Interviewer: An arginine on a helix of our target, a bacterial acetyltransferase, meets this nanobody through both backbone pairing and packing.

The target is: MFLKDSSNGHLVEVLDTAALFDPSETHFEGRYNWGEDLPDPEPFAKAAMIFPSGEALPRCWLDTHYRDDELRR

The starting nanobody is: QVQLVESGGGLVQPGGSLRLSCAASGSDSIFISMGWYRQAPGEQRESVASMLYDGKTWYADSVKGRFTISRDNAKNTVALQMNSLKPEDTAVYYCHAVDSYGDYVRQYWGQGTQVTVSS

A model of the two together, with the target as the first chain:
Amino acid sequence: MFLKDSSNGHLVEVLDTAALFDPSETHFEGRYNWGEDLPDPEPFAKAAMIFPSGEALPRCWLDTHYRDDELRR
Amino acid sequence: QVQLVESGGGLVQPGGSLRLSCAASGSDSIFISMGWYRQAPGEQRESVASMLYDGKTWYADSVKGRFTISRDNAKNTVALQMNSLKPEDTAVYYCHAVDSYGDYVRQYWGQGTQVTVSS
């Protein structure tokens, strides 16, 4: 699975999808995709990612209170 | 329209301290996440510290124990207390914030503030 770093437009390979989908986690393990060269894994902030298409991430990946806010308001 | 305004950067000697501040204006949004990134010349922008609305924090290993992030949710501000600064901390520091837009998030970046650690 690939995301894009919004700060530079480079692709990021997601190495830990469980952290990605857990809204209580702020970061996931990934690495920049530089083609044939594979850098060491490093943490990436989910909050700074977009889909490769340029579309924004779902709120439910980042907000533990997504449904609570709707019910209260 | 949301604007993030950083302040507090500057030149400091190794071992010194700085406090960065960032205020979000032009929005009544609840920011799910606010945080700090940095970029040294020739490098990619990296996450330094972040704080969720509920107070959960994350720090890069290189700054743990030296940097402290804090938020004032009522004022939509985030701050970074930087102690025991090292030349390796030299970078442009960027404020970053995320709010919700329906079922999706929106990201905002500040313009950056320079931090230089040099003797």

How do they fit together?

Designer: That arginine is target R59. Numbering sequentially, without an antibody scheme, the binder's CDR3 pairs with the backbone of target L57 and R59, while CDR2 lies by target S24 to H27. Every structure and binding effect here is computed, not measured.

Interviewer: The first trial is S33->T in the binder's CDR1, where serine grazes target A47. Does it weaken or strengthen the association?

Designer: Strengthens it, by prediction, so it becomes the running best. Threonine also only grazes A47, leaving the gain unexplained by contacts.

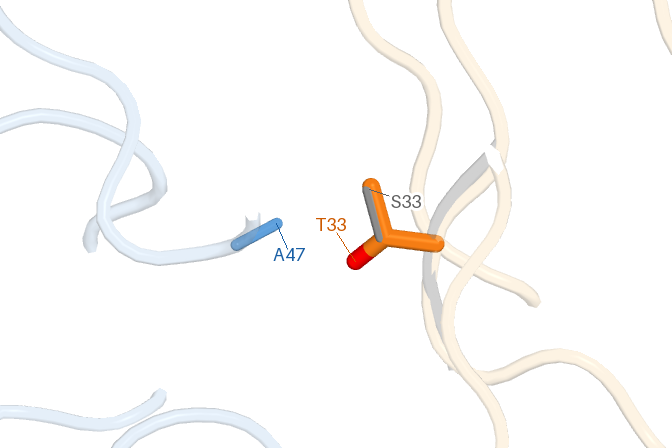
S33->T beside target A47, with the old side chain gray, the new one orange and target residues blue. Each close-up shows one of several predicted models, with close polar atoms joined by dashes; the text follows the consensus of the predictions, so the two can differ.

Interviewer: In CDR3, H96 rests on target A47 and A48, D103 bonds to target Y66 and the R59 backbone, and Y104 meets target A56. Describe H96->I/D103->F/Y104->D.

Designer: Decline, and a large predicted one. No reliable pose emerges, and the three swaps can't be judged separately.

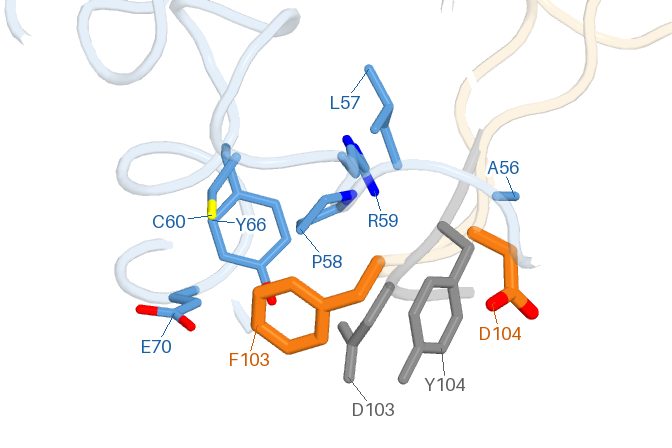
D103->F/Y104->D overlaid on the earlier pose, near target A56, R59 and Y66.

Interviewer: Q107 in CDR3 hydrogen-bonds to target S6 and the backbone of A47 and M49. Does Q107->R make a better or worse binder?

Designer: A worse one, as modelled. Arginine keeps the S6 bond but loses both backbone bonds, suggesting that glutamine's shorter, neutral amide fits this loop better.

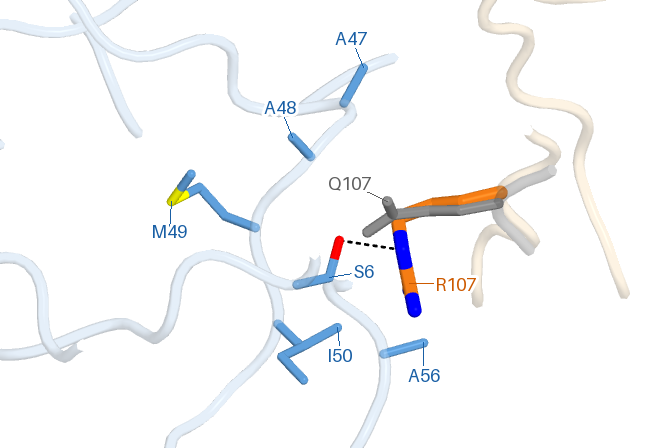
Q107->R among target S6, A47, A48 and M49.

Interviewer: D54->Y/Y104->W/Q107->W replaces that glutamine, the tyrosine on target A56, and a CDR2 aspartate skimming target T64. Does binding improve or worsen?

Designer: It's predicted to worsen. Y54 settles against T64 and W104 stays on A56, but W107 lies against target S6 and I50 without glutamine's hydrogen bonds. That loss may contribute, though it isn't isolated.

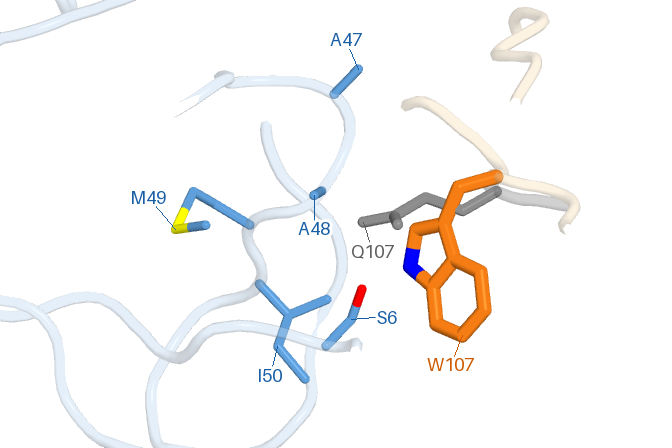
Q107->W near target S6, A47, M49 and I50.

Interviewer: S50 in CDR2 just reaches target H27. Should I expect S50->Y to leave binding intact or change it?

Designer: Expect a change for the worse. Tyrosine presses against target H27 and A45, while binder Q44 loses contact with target Y32. The added bulk may shift the neighboring framework.

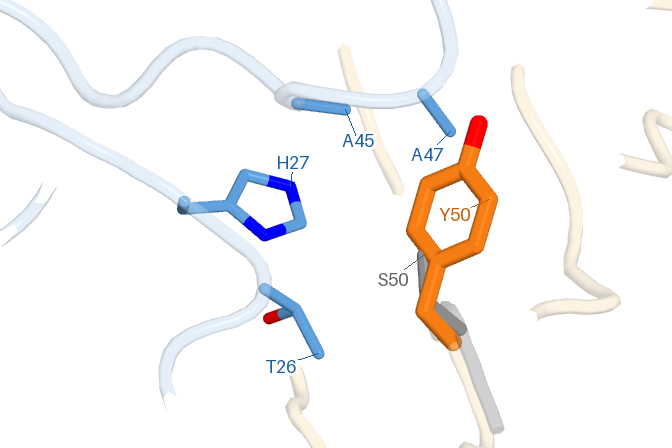
S50->Y beside target H27 and A45.

Interviewer: H96->F/G102->P/D103->N alters the histidine on target A47 and A48, a glycine brushing target R59, and the aspartate bonded to R59 and Y66. Weaker or stronger?

Designer: Far weaker in the prediction, with no dependable pose. Proline might restrict the CDR3 turn, but either accompanying swap could also be responsible.

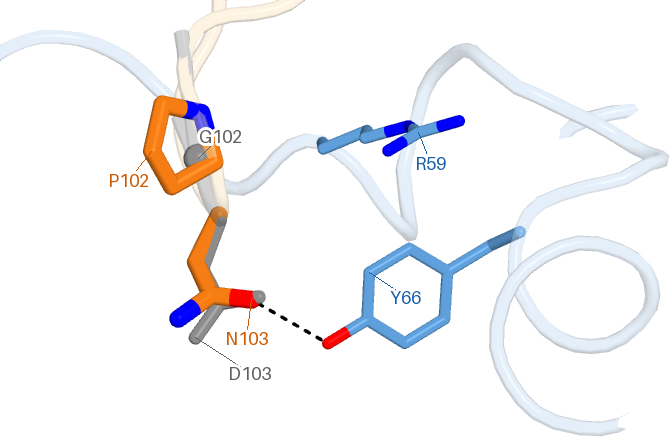
G102->P/D103->N with target R59 and Y66.

Interviewer: Binder T33 grazes target A47, V98 rests on it, and V105 pairs with the target L57 backbone while touching R59 and L62. A verdict on T33->I/V98->F/V105->P?

Designer: Decline, computed to be steep. The binder can't be placed confidently. Proline lacks the amide hydrogen used in backbone pairing, which is one plausible cause.

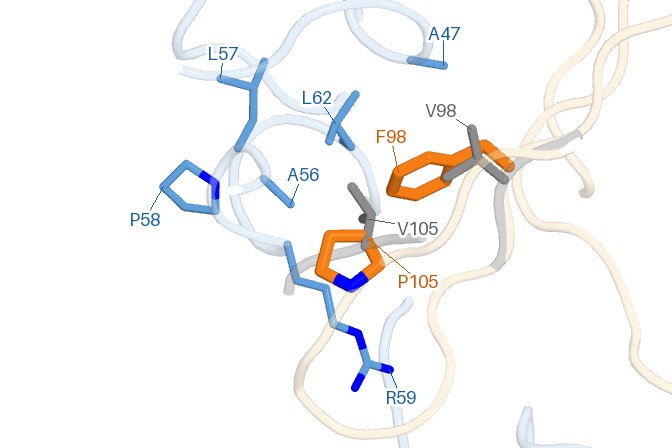
V98->F/V105->P near target A47, L57 and L62.

Interviewer: Binder S100 lies against target R59, while S50 and G102 skim target H27 and R59 respectively. Is S50->I/S100->L/G102->N a better or worse binder?

Designer: A much worse one, by prediction. I50 meets H27 and L100 stays on R59, but binder I32, S47 and W58 lose packing against target D63, H27 and P43 respectively. The larger side chains may disturb the overall seating.

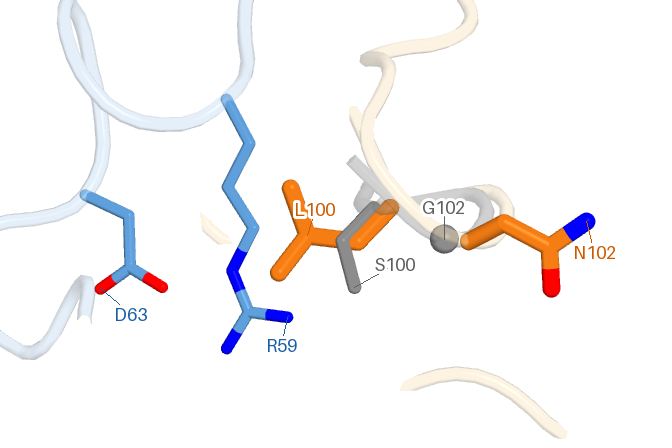
S100->L/G102->N beside target R59 and D63.

Interviewer: Binder I32 touches target L62 and D63, K56 bonds to the target S24 backbone, and V98 covers target A47. Does I32->L/K56->R/V98->S improve or worsen binding?

Designer: Worsens it, as modelled. Leucine and arginine preserve their contacts, but serine hardly reaches A47, and binder V105 loses its packing with target L57. Thinner nonpolar contact is a possible reason.

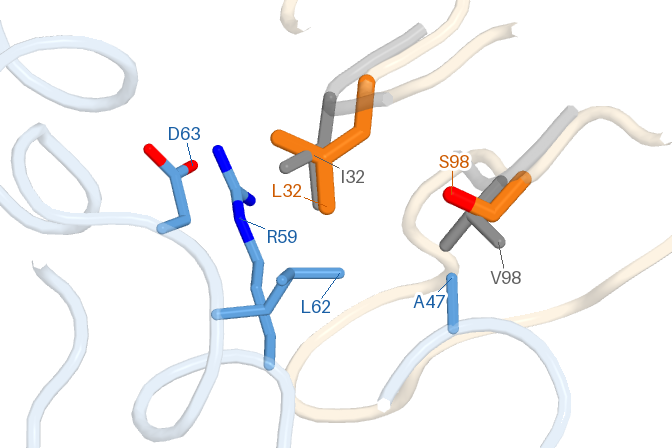
I32->L/V98->S near target A47, L62 and D63.

Interviewer: Q107->K replaces the glutamine bonded to target S6, A47 and M49. Does binding stay intact or change?

Designer: It's predicted to change greatly, for the worse. Lysine retains the bonds to A47 and M49 but loses S6, and binder V105 no longer pairs with target L57. Position 107 seems to influence how the neighboring CDR3 strand sits.

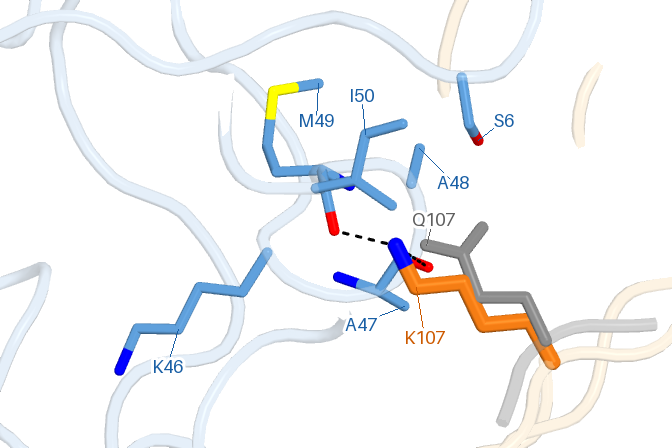
Q107->K among target S6, A47 and M49.

Interviewer: I30->R/D103->G/Q107->S changes that glutamine, the aspartate bonded to target R59 and Y66, and a CDR1 isoleucine with no lasting contact. Does it weaken or strengthen association?

Designer: Weakens it, by computation. R30 forms a salt bridge with target D63 but sits near the like-charged R59. G103 keeps the backbone bond without reaching Y66, and S107 makes none of glutamine's bonds. The losses probably outweigh the gains.

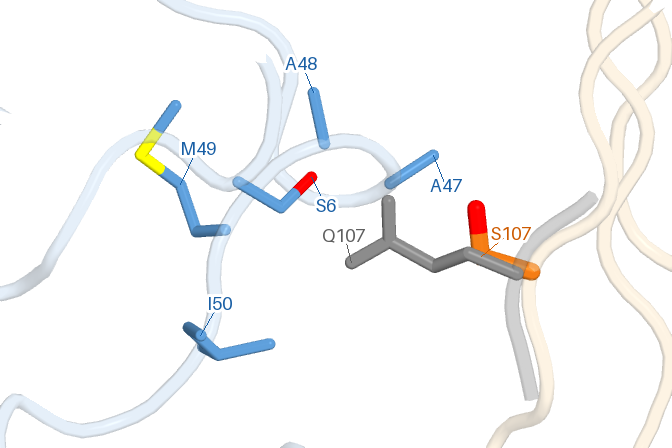
Q107->S near target S6, A47 and M49.

Interviewer: K56 in CDR2 hydrogen-bonds to the backbone of target S24. Your word for K56->N?

Designer: Decline, predicted to be severe. No trustworthy pose remains. Asparagine may be too short to reach that backbone, and it offers no positive charge to nearby target E25.

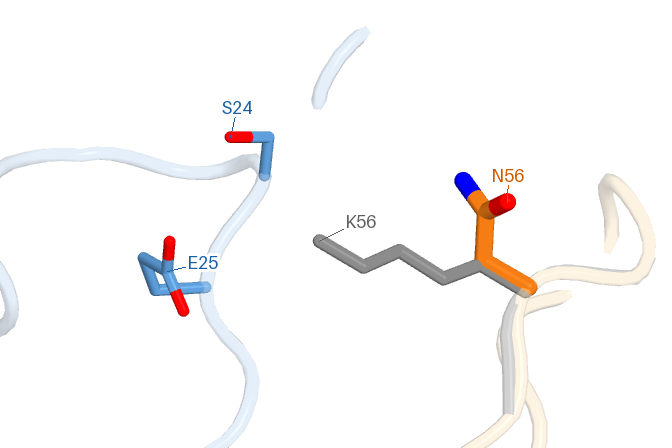
K56->N overlaid on the earlier pose, beside target S24 and E25.

Interviewer: W58 in CDR2 spans target H27 and P43. W58->F/D103->S/Q107->G also replaces the side chains bonded to target Y66, S6, A47 and M49. A better or worse binder?

Designer: Far worse, according to the prediction, and without a convincing pose. Trimming three contact residues probably removes too much, though their shares are unknown.

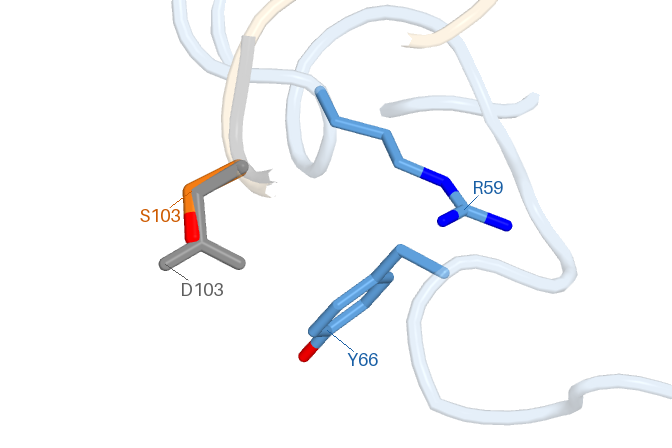
D103->S with target R59 and Y66.

Interviewer: D54->R/W58->F/D103->E changes a light touch on target T64, the ring on H27 and P43, and the partner of R59 and Y66. Does it improve or worsen binding?

Designer: Worsens it sharply, as modelled. R54 bonds to target H65 and E103 gains a salt bridge with R59, but the Y66 bond and P43 contact disappear, as does binder Q44's bond to target N8. The new polar contacts apparently can't compensate.

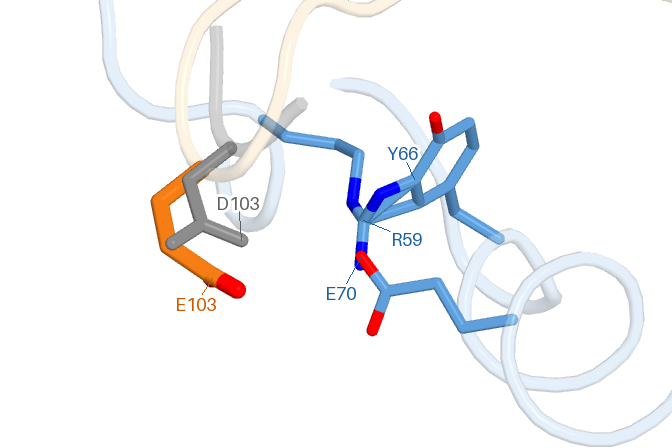
D103->E near target R59, Y66 and E70.

Interviewer: K56->D replaces the lysine bonded to target S24. Should I expect binding to hold or change?

Designer: Expect a large change for the worse, with no reliable placement. Aspartate's side chain can't donate that hydrogen bond and may repel target E25. Of the replacements here, only long, positive arginine keeps the contact.

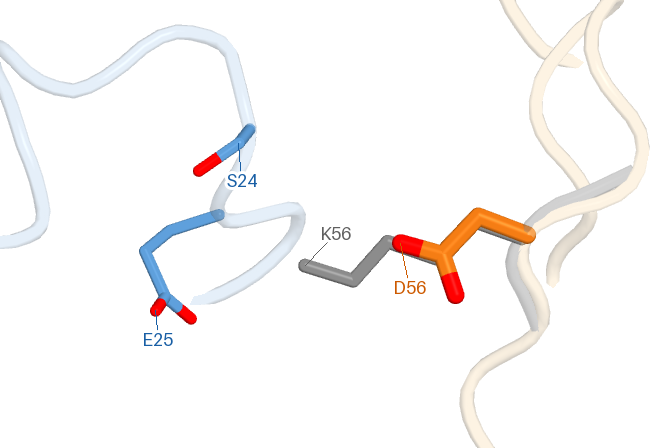
K56->D overlaid on the earlier pose, beside target S24 and E25.

Interviewer: W58->N replaces the tryptophan lying across target H27 and P43. Weaker or stronger?

Designer: Much weaker, by prediction, and the pose is uncertain. A small polar amide probably can't cover both rings. Even phenylalanine, where it can be placed, reaches only H27.

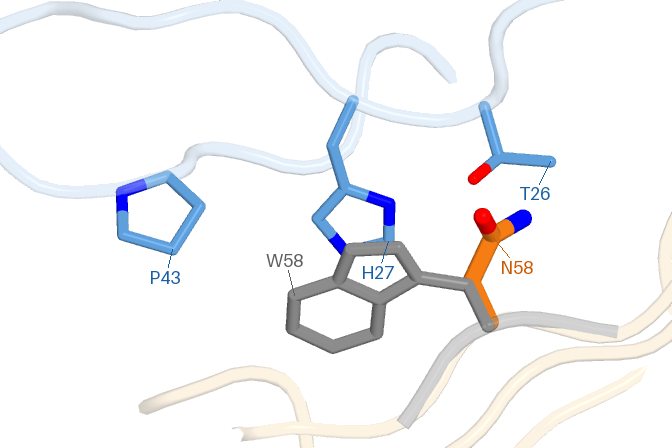
W58->N overlaid on the earlier pose, near target T26, H27 and P43.

Interviewer: Binder T33 and S50 skim target A47 and H27 respectively, and L52 in CDR2 rests on target T26. Sum up T33->D/S50->T/L52->I.

Designer: Improvement, as predicted binding goes, making this the running best. D33 sits against A47, T50 grazes T26 and H27, and I52 brushes T26 and target T64. Binder Y53, itself unchanged, now bonds to target D63 and leans on H65. CDR2 may settle differently, but no single swap can take the credit.

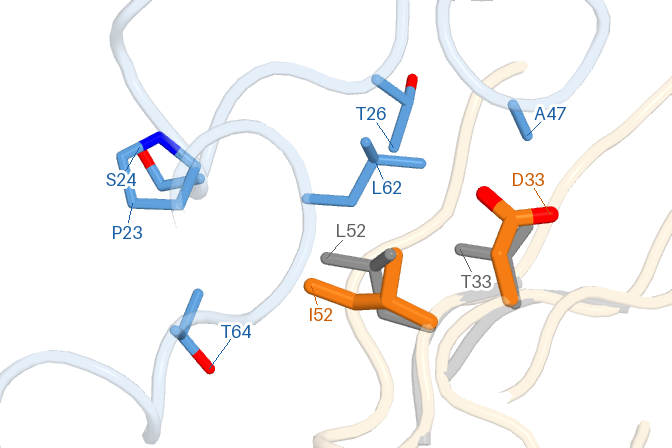
T33->D/L52->I near target T26, A47 and T64.

Interviewer: On that design, D103->M replaces the aspartate bonded to target Y66 and the R59 backbone. A better or worse binder?

Designer: Far worse in the prediction, with no credible pose. Methionine can't reproduce aspartate's bond to Y66. Glycine and glutamate lose that bond yet keep a pose, so a long nonpolar chain may be an additional liability.

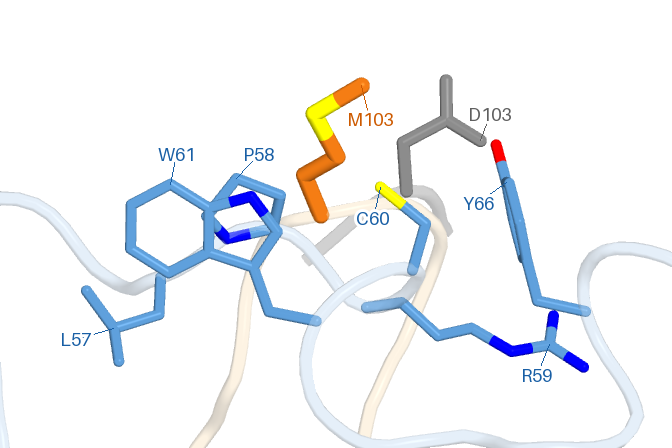
D103->M overlaid on the earlier pose, near target R59 and Y66.

Interviewer: Which design is best overall?

Designer: The one carrying S33->D/S50->T/L52->I relative to the start. It is predicted to be far better than the starting nanobody, with moderate confidence in its interface.

Its sequence is: QVQLVESGGGLVQPGGSLRLSCAASGSDSIFIDMGWYRQAPGEQRESVATMIYDGKTWYADSVKGRFTISRDNAKNTVALQMNSLKPEDTAVYYCHAVDSYGDYVRQYWGQGTQVTVSS

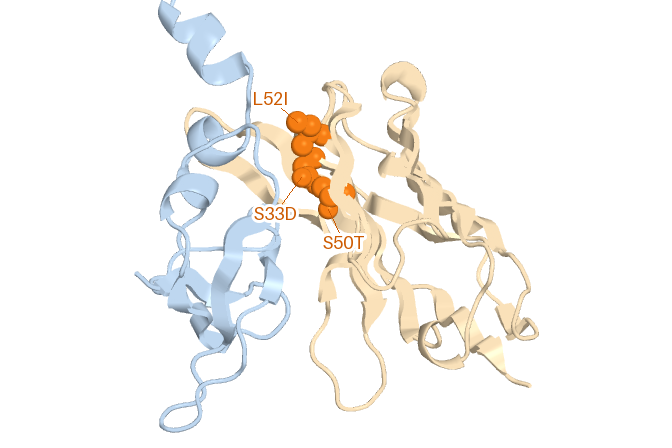
The final complex, with the target pale blue, the binder pale orange and side chains that differ from the start as orange spheres.

Interviewer: What does this target want from a binder?

Designer: The predictions favor four binder anchors, each supported by single swaps: long, positive K56 for the target S24 backbone; broad, aromatic W58 across target H27 and P43; short, acidic D103 for target Y66; and the neutral amide of Q107 for target S6, A47 and M49. They also favor keeping CDR3's backbone paired with target L57 and R59.

The room for gains appears to lie in modest changes beside those anchors, such as binder D33, T50 and I52 together. The predictions argue against bulk at binder position 50, short side chains at 56 or 58, positive charge at 107 and, less certainly, proline in CDR3. New contacts seldom appear to repay the loss of an anchor's existing ones.